The target is the transposase IS110-like N-terminal domain-containing protein from Bacteroides zoogleoformans.

Target sequence: MIMAKKAKKIKTNKGIKLEVVNPNAAGIDVSSREMQVCVPEDRDGDNNRCFGTFTEDLHLISDWLKTCGITSVAMESTGVYWVQLYMRLEEDGFDVLLVNAKAIKNIGEKKTDKADAQWIMLLHSYGLLYNS

Starting nanobody, numbered sequentially: QVKLEESGGGLVQAGRSLRLSCAASEHTFSNYMMGWFRQAPGKERESVAVINKSGSRTSYADSVKGRFTISRDNAKKTLYLQMNSLKPEDTAVYYCAALNPGGGLYASWGQGTQVTVSS

Folding the sequences together gives this model.
Amino acid sequence: MIMAKKAKKIKTNKGIKLEVVNPNAAGIDVSSREMQVCVPEDRDGDNNRCFGTFTEDLHLISDWLKTCGITSVAMESTGVYWVQLYMRLEEDGFDVLLVNAKAIKNIGEKKTDKADAQWIMLLHSYGLLYNS
Amino acid sequence: QVKLEESGGGLVQAGRSLRLSCAASEHTFSNYMMGWFRQAPGKERESVAVINKSGSRTSYADSVKGRFTISRDNAKKTLYLQMNSLKPEDTAVYYCAALNPGGGLYASWGQGTQVTVSS
């Protein structure tokens, strides 16, 4: 499993190389009924949006990501529902990382697609996801 | 600006356990996503485990999944790593890190604590 990208070094303490930094990263949680898309908070006041799964929705997602200045996207999905979105985003010039992360430990009763999309975005921003 | 101080490292036999702690000095500890990282001699620093602000989400490196558990106590401003079934390949300096809540940049690193696992 290989990380998708590494950022260039920045001045570091004791010469330790910094981790990959992806400031223009988005996270997507895909299901059979909807696609939850999260961008960094500074790109849109409504930065964590739900989209449908039709072809028109795929274009809306791509257009919104471009408007937000996103260049790199990570998706977590089981099954086949991610395939059309992956193909659309790759065709539109995004770097797309498909991840299959299983061990998410949840505390409390509330688990939502928004929280999952945000988590994927944060992990991707810090270069903490592996390609599947 | 978050000051982080790791403790709990040491020499331990393979198969045994250690618990690392990372104490933060700031009341803003609960605003940060946190992580444990490690660096073995001659290797690059690698991620071990990360946890979100509330502790409701975690992620682990494949090499430690099932053996290590990250947790946090926001009231005590402390991050933990429970390391079970230790192996010689877990030998490294372990660092805790605070991660900016907006993503993309590390806010702070601790000094590190040495963990040595003997056969």

All structures and binding effects here come from computation rather than measurement.

## Design 1

The starting nanobody, our first reference, takes I to R at position 51, N to M at 52, N to I at 100 and G to F at 103. In CDR2, I51 grazes target W119 and N52 packs against it. In CDR3, N100 makes a backbone hydrogen bond to target Y126, which G103 brushes. Does this bring stronger predicted binding?

No, predicted binding weakens. No reliable pose emerges, perhaps because larger side chains crowd W119.

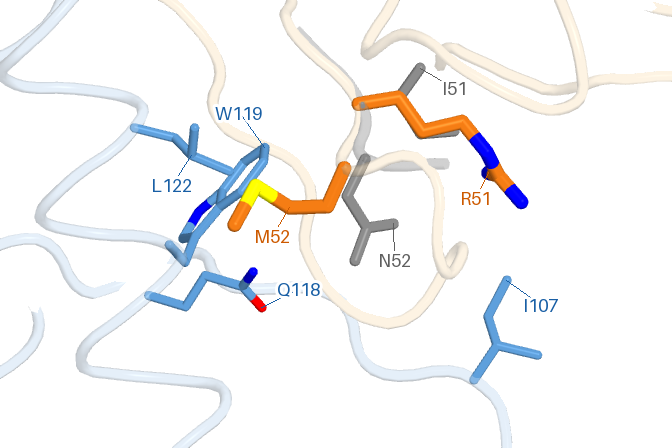
Changes at 51 and 52 on the reference pose near target W119 and L122, with old side chains gray, new ones orange and target residues blue. Each close-up shows one of several predicted models, with close polar atoms joined by dashes; the text goes by what most predictions agree on, which may be fewer bonds.

## Design 2

The binder changes are S to L at position 59, P to T at 101, G to V at 103 and G to K at 104. S59 rests on target L123, while the others skim target L122, S125 or Y126. What happens to predicted affinity?

It rises greatly, making this the reference. L59 packs on target A103 and L123, T101 on L122 and V103 on D42; K104 finds no steady partner. The pose shifts, and binder L105 and Y106 gain contacts with Y126. Leucine plausibly suits its nonpolar surroundings better than serine, though credit is shared.

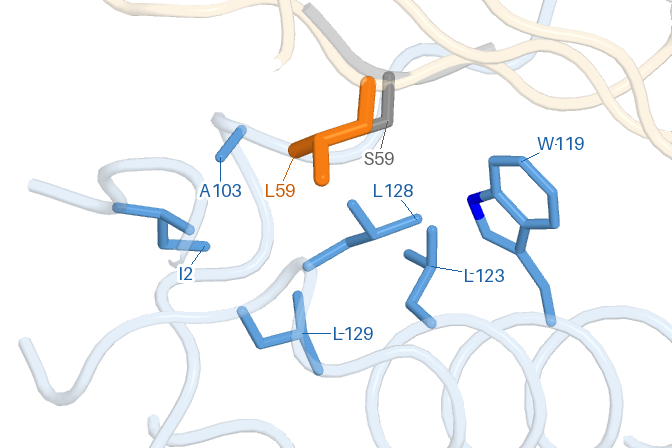
S to L at 59, with target A103 and L123.

## Design 3

CDR2 takes S to D at position 56, R to Q at 57 and L to I at 59. S56 skims target residues 105 to 108. R57 contacts target N106 and W119 and forms a salt bridge with D116, while L59 packs on A103 and L123. What would you expect of binding?

It is predicted to strengthen, and this becomes the reference. Q57 hydrogen-bonds to target D116 and packs on K111 and W119, I59 keeps L123, and D56 grazes K111. Removing a positive charge and adding a negative one may suit this lysine-rich stretch.

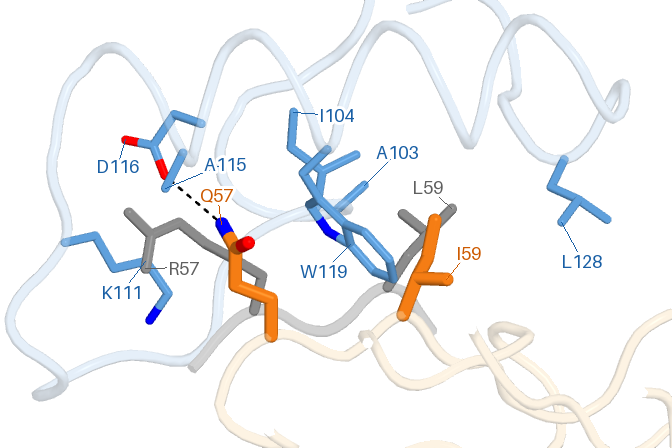
Changes at 57 and 59, with target K111, D116 and W119.

## Design 4

The binder takes N to I at position 52, G to A at 102 and S to A at 108. N52 lies against target W119, G102 brushes target E41, and S108 has no steady partner. Is stronger binding predicted?

No, it is predicted to be far weaker, with no dependable pose. Branched isoleucine may fit poorly beside W119, or CDR3 may need glycine's flexibility.

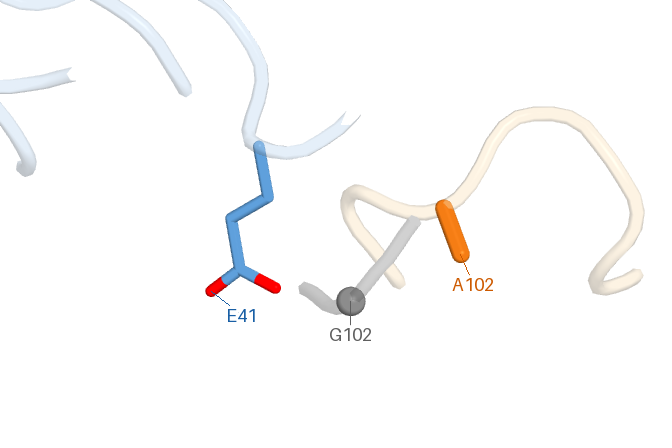
G to A at 102 on the reference pose, with target E41.

## Design 5

The changes are I to N at position 51, T to V at 58, N to D at 100 and L to F at 105. Binder I51 and T58 graze target W119, N100 bonds to target Y126, and L105 packs on that ring. What does this do to modelled affinity?

It leaves it about the same, so the reference stays. V58 gains a backbone hydrogen bond with target K105, F105 covers S125 and Y126, and D100 keeps the backbone bond. These sites seem tolerant, although gains and losses could cancel.

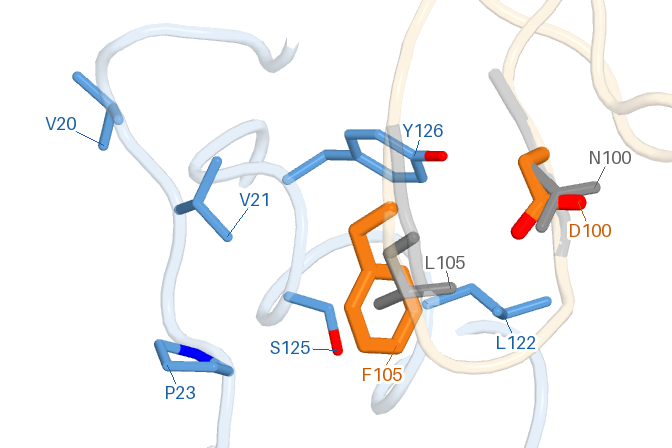
Changes at 100 and 105, with target S125 and Y126.

## Design 6

The binder takes M to Y at position 33, G to E at 102 and A to Y at 107. M33, in CDR1, packs on target W119 and L122, G102 skims E41, and A107 rests on L18. What effect would you expect?

Predicted binding falls sharply, and no convincing pose forms. Rigid rings may not fit where methionine and alanine do, and glutamate could repel target E41.

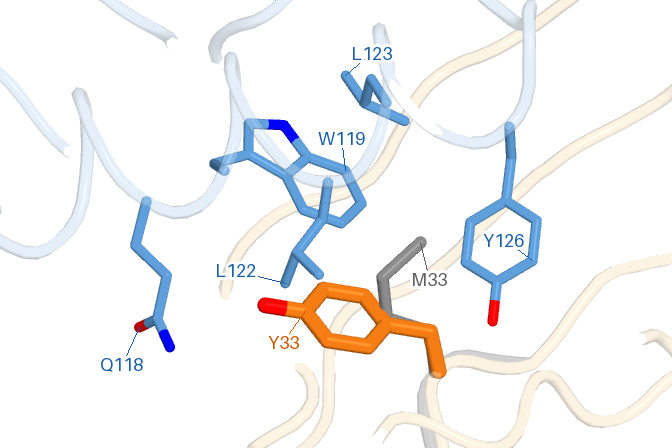
M to Y at 33 on the reference pose, with target W119 and L122.

## Design 7

The changes are D to A at position 56, K to M at 104 and S to A at 108. Of these binder residues, only D56 touches the target, lightly, at N106 and K111. Does predicted binding improve?

No, it weakens. A56 gains a backbone hydrogen bond with target I107, and the other two still lack steady partners. Losing the negative charge near target K111 may cost more than that bond supplies.

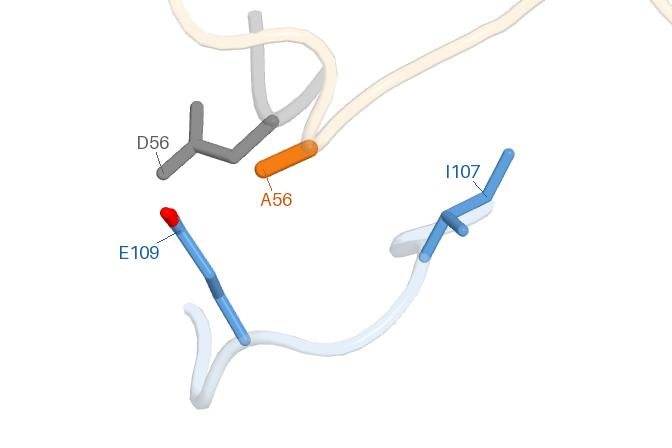
D to A at 56, with target I107 and E109.

## Design 8

CDR3 takes N to P at position 100, G to D at 102 and Y to K at 106. N100 and Y106 each make a backbone hydrogen bond to target Y126, and G102 brushes E41. How does predicted affinity respond?

It drops. P100 keeps its bond, but D102 and K106 have no steady contacts. In the shifted pose, binder framework residues F37 and W109 lose their packing on target L128 and I16, respectively, which may contribute.

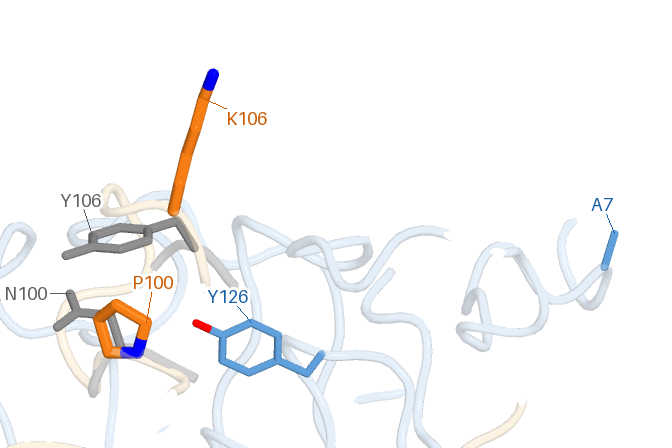
Changes at 100 and 106, with target A7 and Y126.

## Design 9

The binder takes D to N at position 56, L to F at 99 and N to R at 100. D56 grazes target N106 and K111, L99 packs on L18 and Y126, and N100 bonds to Y126. What would you expect for binding strength?

The prediction is weaker binding. N56 bonds to target I107 through the backbone, and R100 keeps the Y126 bond. F99 trades target L18 for L128, while binder W109 leaves I16, suggesting a looser hold on that nonpolar loop.

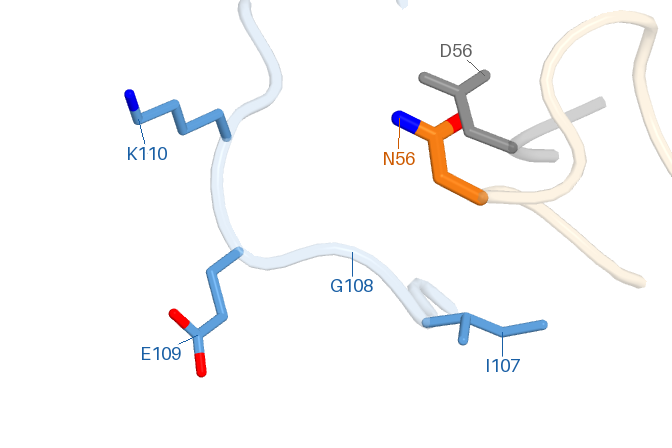
D to N at 56, with target I107, E109 and K110.

## Design 10

The changes are V to S at position 50, L to N at 105 and Y to F at 106. Binder V50 packs on target W119 and L128, while L105 and Y106 engage Y126. Is the modelled binding stronger?

No, it is much weaker, without a trustworthy pose. Polar serine and asparagine probably cover these hydrophobic surfaces poorly.

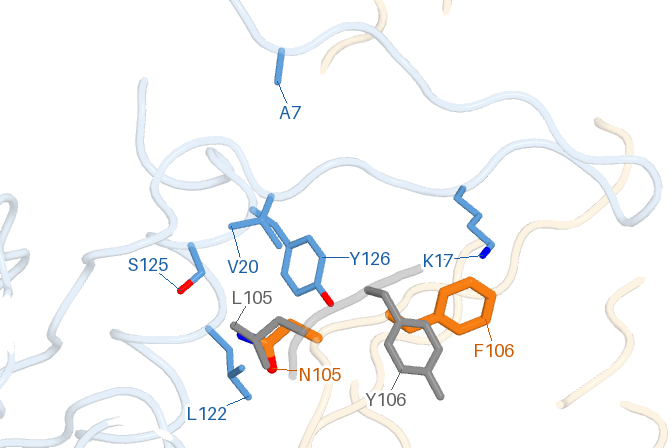
Changes at 105 and 106, with target S125 and Y126.

## Design 11

The binder takes Q to N at position 57, T to A at 58, I to V at 59 and T to R at 101. Q57 bonds to target D116, T58 skims W119, I59 packs on L123, and T101 on L122. What happens to computed affinity?

It falls steeply, and the nanobody docks differently. N57 meets target N106, V59 meets I107, and R101 hydrogen-bonds to A115 and Q118. The shortened CDR2 side chains may no longer reach their former partners.

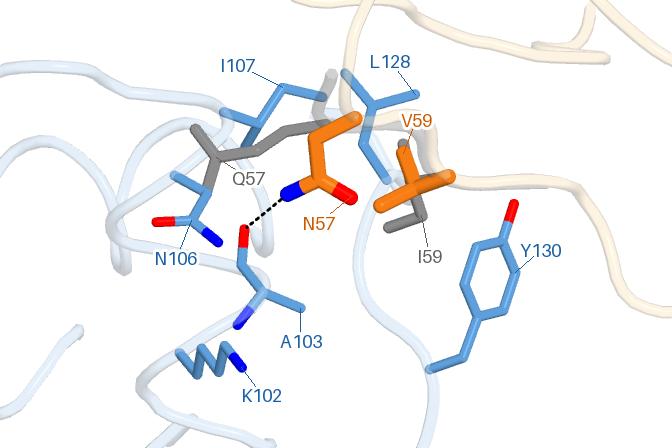
Changes at 57 and 59, with the old binder laid onto the new pose near target N106 and I107.

## Design 12

The changes are I to A at position 59, V to G at 103 and L to Q at 105. Binder I59 packs on target L123, V103 brushes E41 and D42, and L105 lies on Y126. What would you anticipate?

Predicted binding weakens greatly. A59 still touches L123, but Q105 leaves Y126, and binder Q57 and Y106 lose their hydrogen bonds. Stripping away nonpolar bulk probably lets the binder slip.

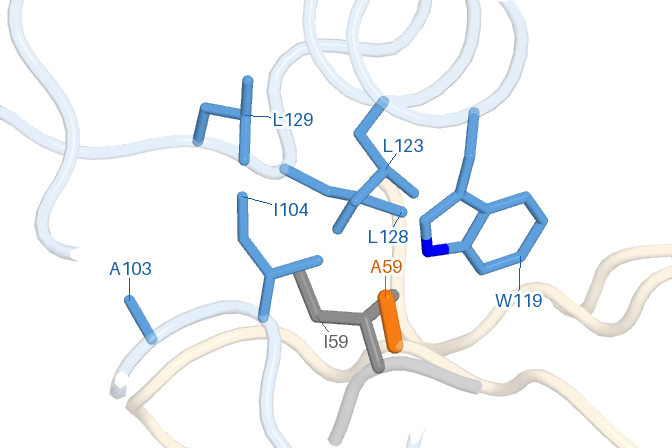
I to A at 59, with target L123 and L128.

## Design 13

The binder takes V to P at position 50, D to N at 56, T to A at 58 and Y to W at 106. V50 packs on target W119 and L128, D56 and T58 skim the target, and Y106 bonds to Y126. Does stronger predicted binding result?

No, the predicted binding is weaker. N56 and A58 gain backbone bonds to target I107 and K105, and W106 keeps its bond. P50 trades W119 for L123, which may matter, as may the lost charge at 56.

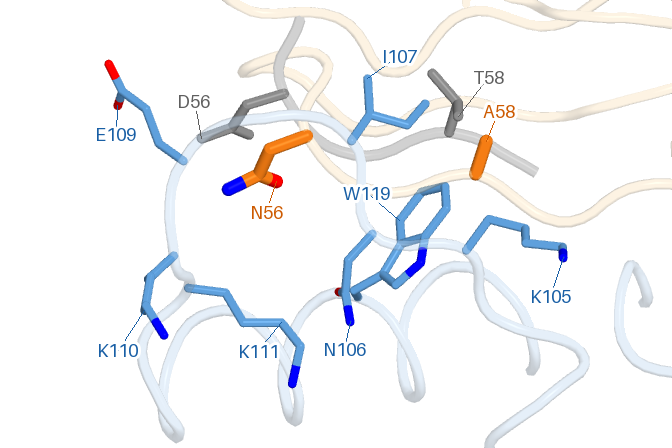
Changes at 56 and 58, with target K105 and I107.

## Design 14

The changes are I to Y at position 51, L to V at 99 and A to M at 107. Binder I51 grazes target W119, L99 and A107 both pack on L18, and L99 also meets Y126. What does this do to predicted affinity?

It reduces it greatly, leaving no credible pose. Shrinking one partner of L18 while enlarging the other may spoil the fit, though Y51 could also be responsible.

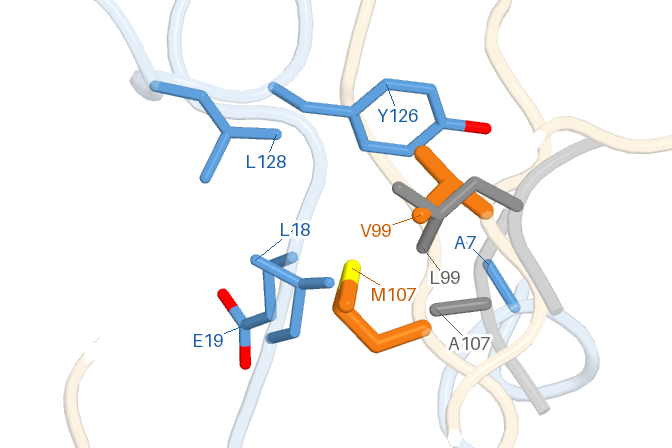
Changes at 99 and 107 on the reference pose, with target L18 and Y126.

## Design 15

The binder takes D to S at position 56, G to Y at 102, K to G at 104 and Y to K at 106. D56 brushes target K111, G102 brushes E41, K104 has no steady partner, and Y106 bonds to Y126. What would you expect?

Far weaker binding is predicted, with no reliable pose. As in design 8, replacing G102 and Y106 together may unsettle CDR3.

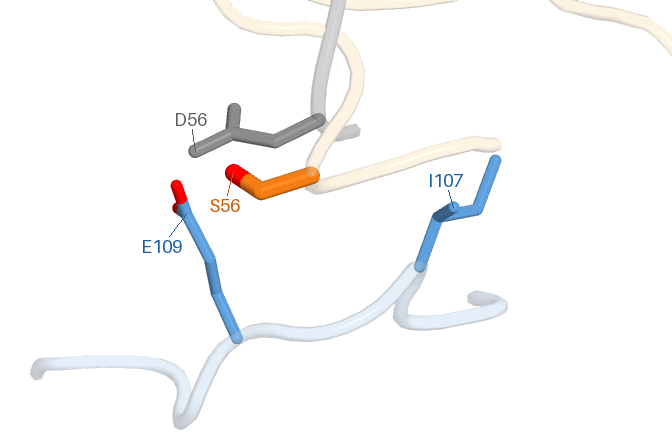
D to S at 56, with target I107 and E109.

## Design 16

CDR2 takes I to Y at position 51, Q to V at 57, T to S at 58 and I to Y at 59. I51 and T58 skim target W119, Q57 bonds to D116, and I59 packs on L123. Is binding predicted to tighten?

No, it is predicted to weaken markedly, and no dependable pose appears. Valine's side chain cannot hydrogen-bond to D116, and two tyrosines may overcrowd the loop.

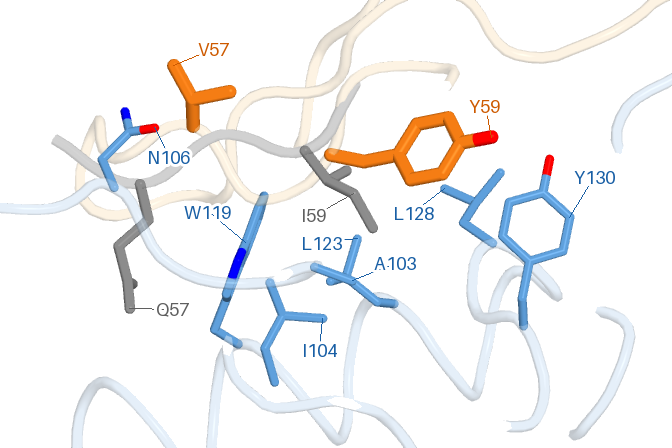
Changes at 57 and 59 on the reference pose, with target W119 and L123.

## Design 17

The changes are L to R at position 105, Y to A at 106, A to F at 107 and S to I at 108. Binder L105 and Y106 engage target Y126, A107 rests on L18, and S108 has no steady contact. How does modelled affinity change?

It drops sharply, and the binder settles elsewhere, with R105 on target L98 and F107 on V83 and Y86. The rewritten stretch probably no longer fits around Y126 and L18.

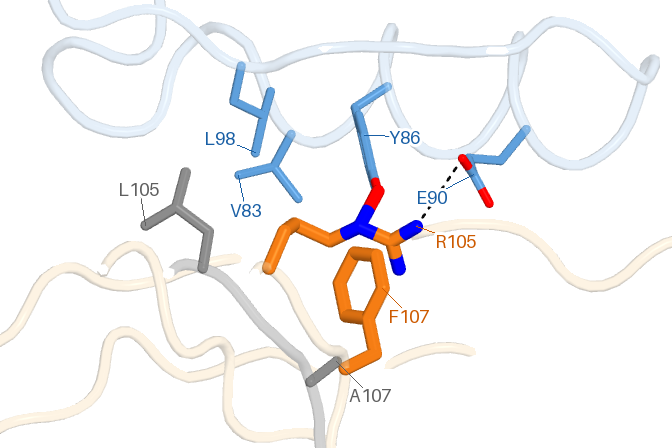
Changes at 105 and 107, with the old binder laid onto the new pose near target V83, Y86 and L98.

## Design 18

The binder takes I to V at position 51, L to K at 99, N to Y at 100 and G to L at 102. I51 grazes target W119, L99 packs on L18 and Y126, N100 bonds to Y126, and G102 skims E41. What effect would you expect?

Predicted binding is far weaker, with no convincing pose. Burying lysine between hydrophobic residues is likely costly, and G102 is lost again.

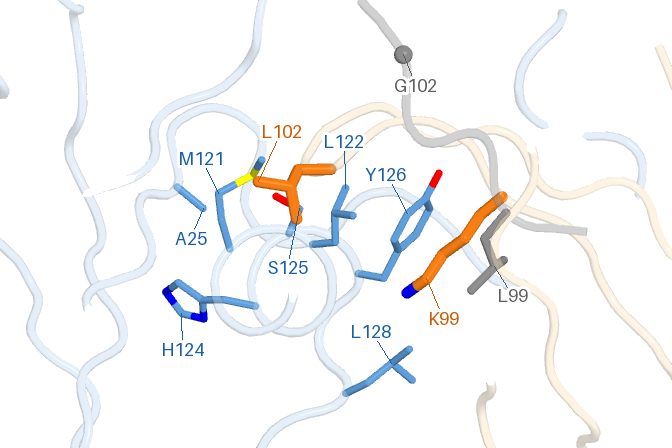
Changes at 99 and 102 on the reference pose, with target L122, Y126 and L128.

## What this target wants

Design 3 is the best overall, carrying D56, Q57, I59, T101, V103 and K104. Its predicted binding far exceeds the start's, and its modelled interface is moderately confident.

Final sequence: QVKLEESGGGLVQAGRSLRLSCAASEHTFSNYMMGWFRQAPGKERESVAVINKSGDQTIYADSVKGRFTISRDNAKKTLYLQMNSLKPEDTAVYYCAALNTGVKLYASWGQGTQVTVSS

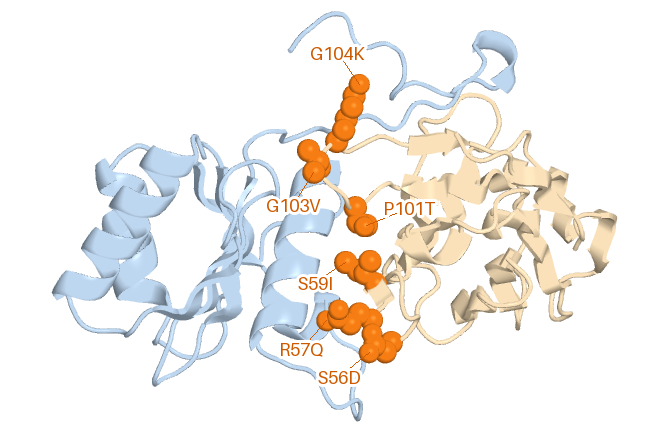
The final complex, with the target pale blue, the binder pale orange and side chains that differ from the start as orange spheres.

The predictions favor medium-sized nonpolar side chains against target W119, L122, L123 and L128, supplied by binder M33, V50 and leucine or isoleucine at 59. Binder N52 and T101 complete this patch, while Q57 reaches target D116 beside an acidic D56.

Around target Y126, they favor binder L99, leucine or phenylalanine at 105, and backbone hydrogen bonds from 100 and 106. The bond at 100 survives several different side chains. Small A107 and framework F37, R45, Y95 and W109 cover target I16 and L18.

The predictions discourage polar residues at binder positions 50, 99 and 105, bulk at 33 and 107, shorter side chains at 57 and 59, and replacing N52, D56 or G102. Because the changes always come in groups, each of these preferences is an inference.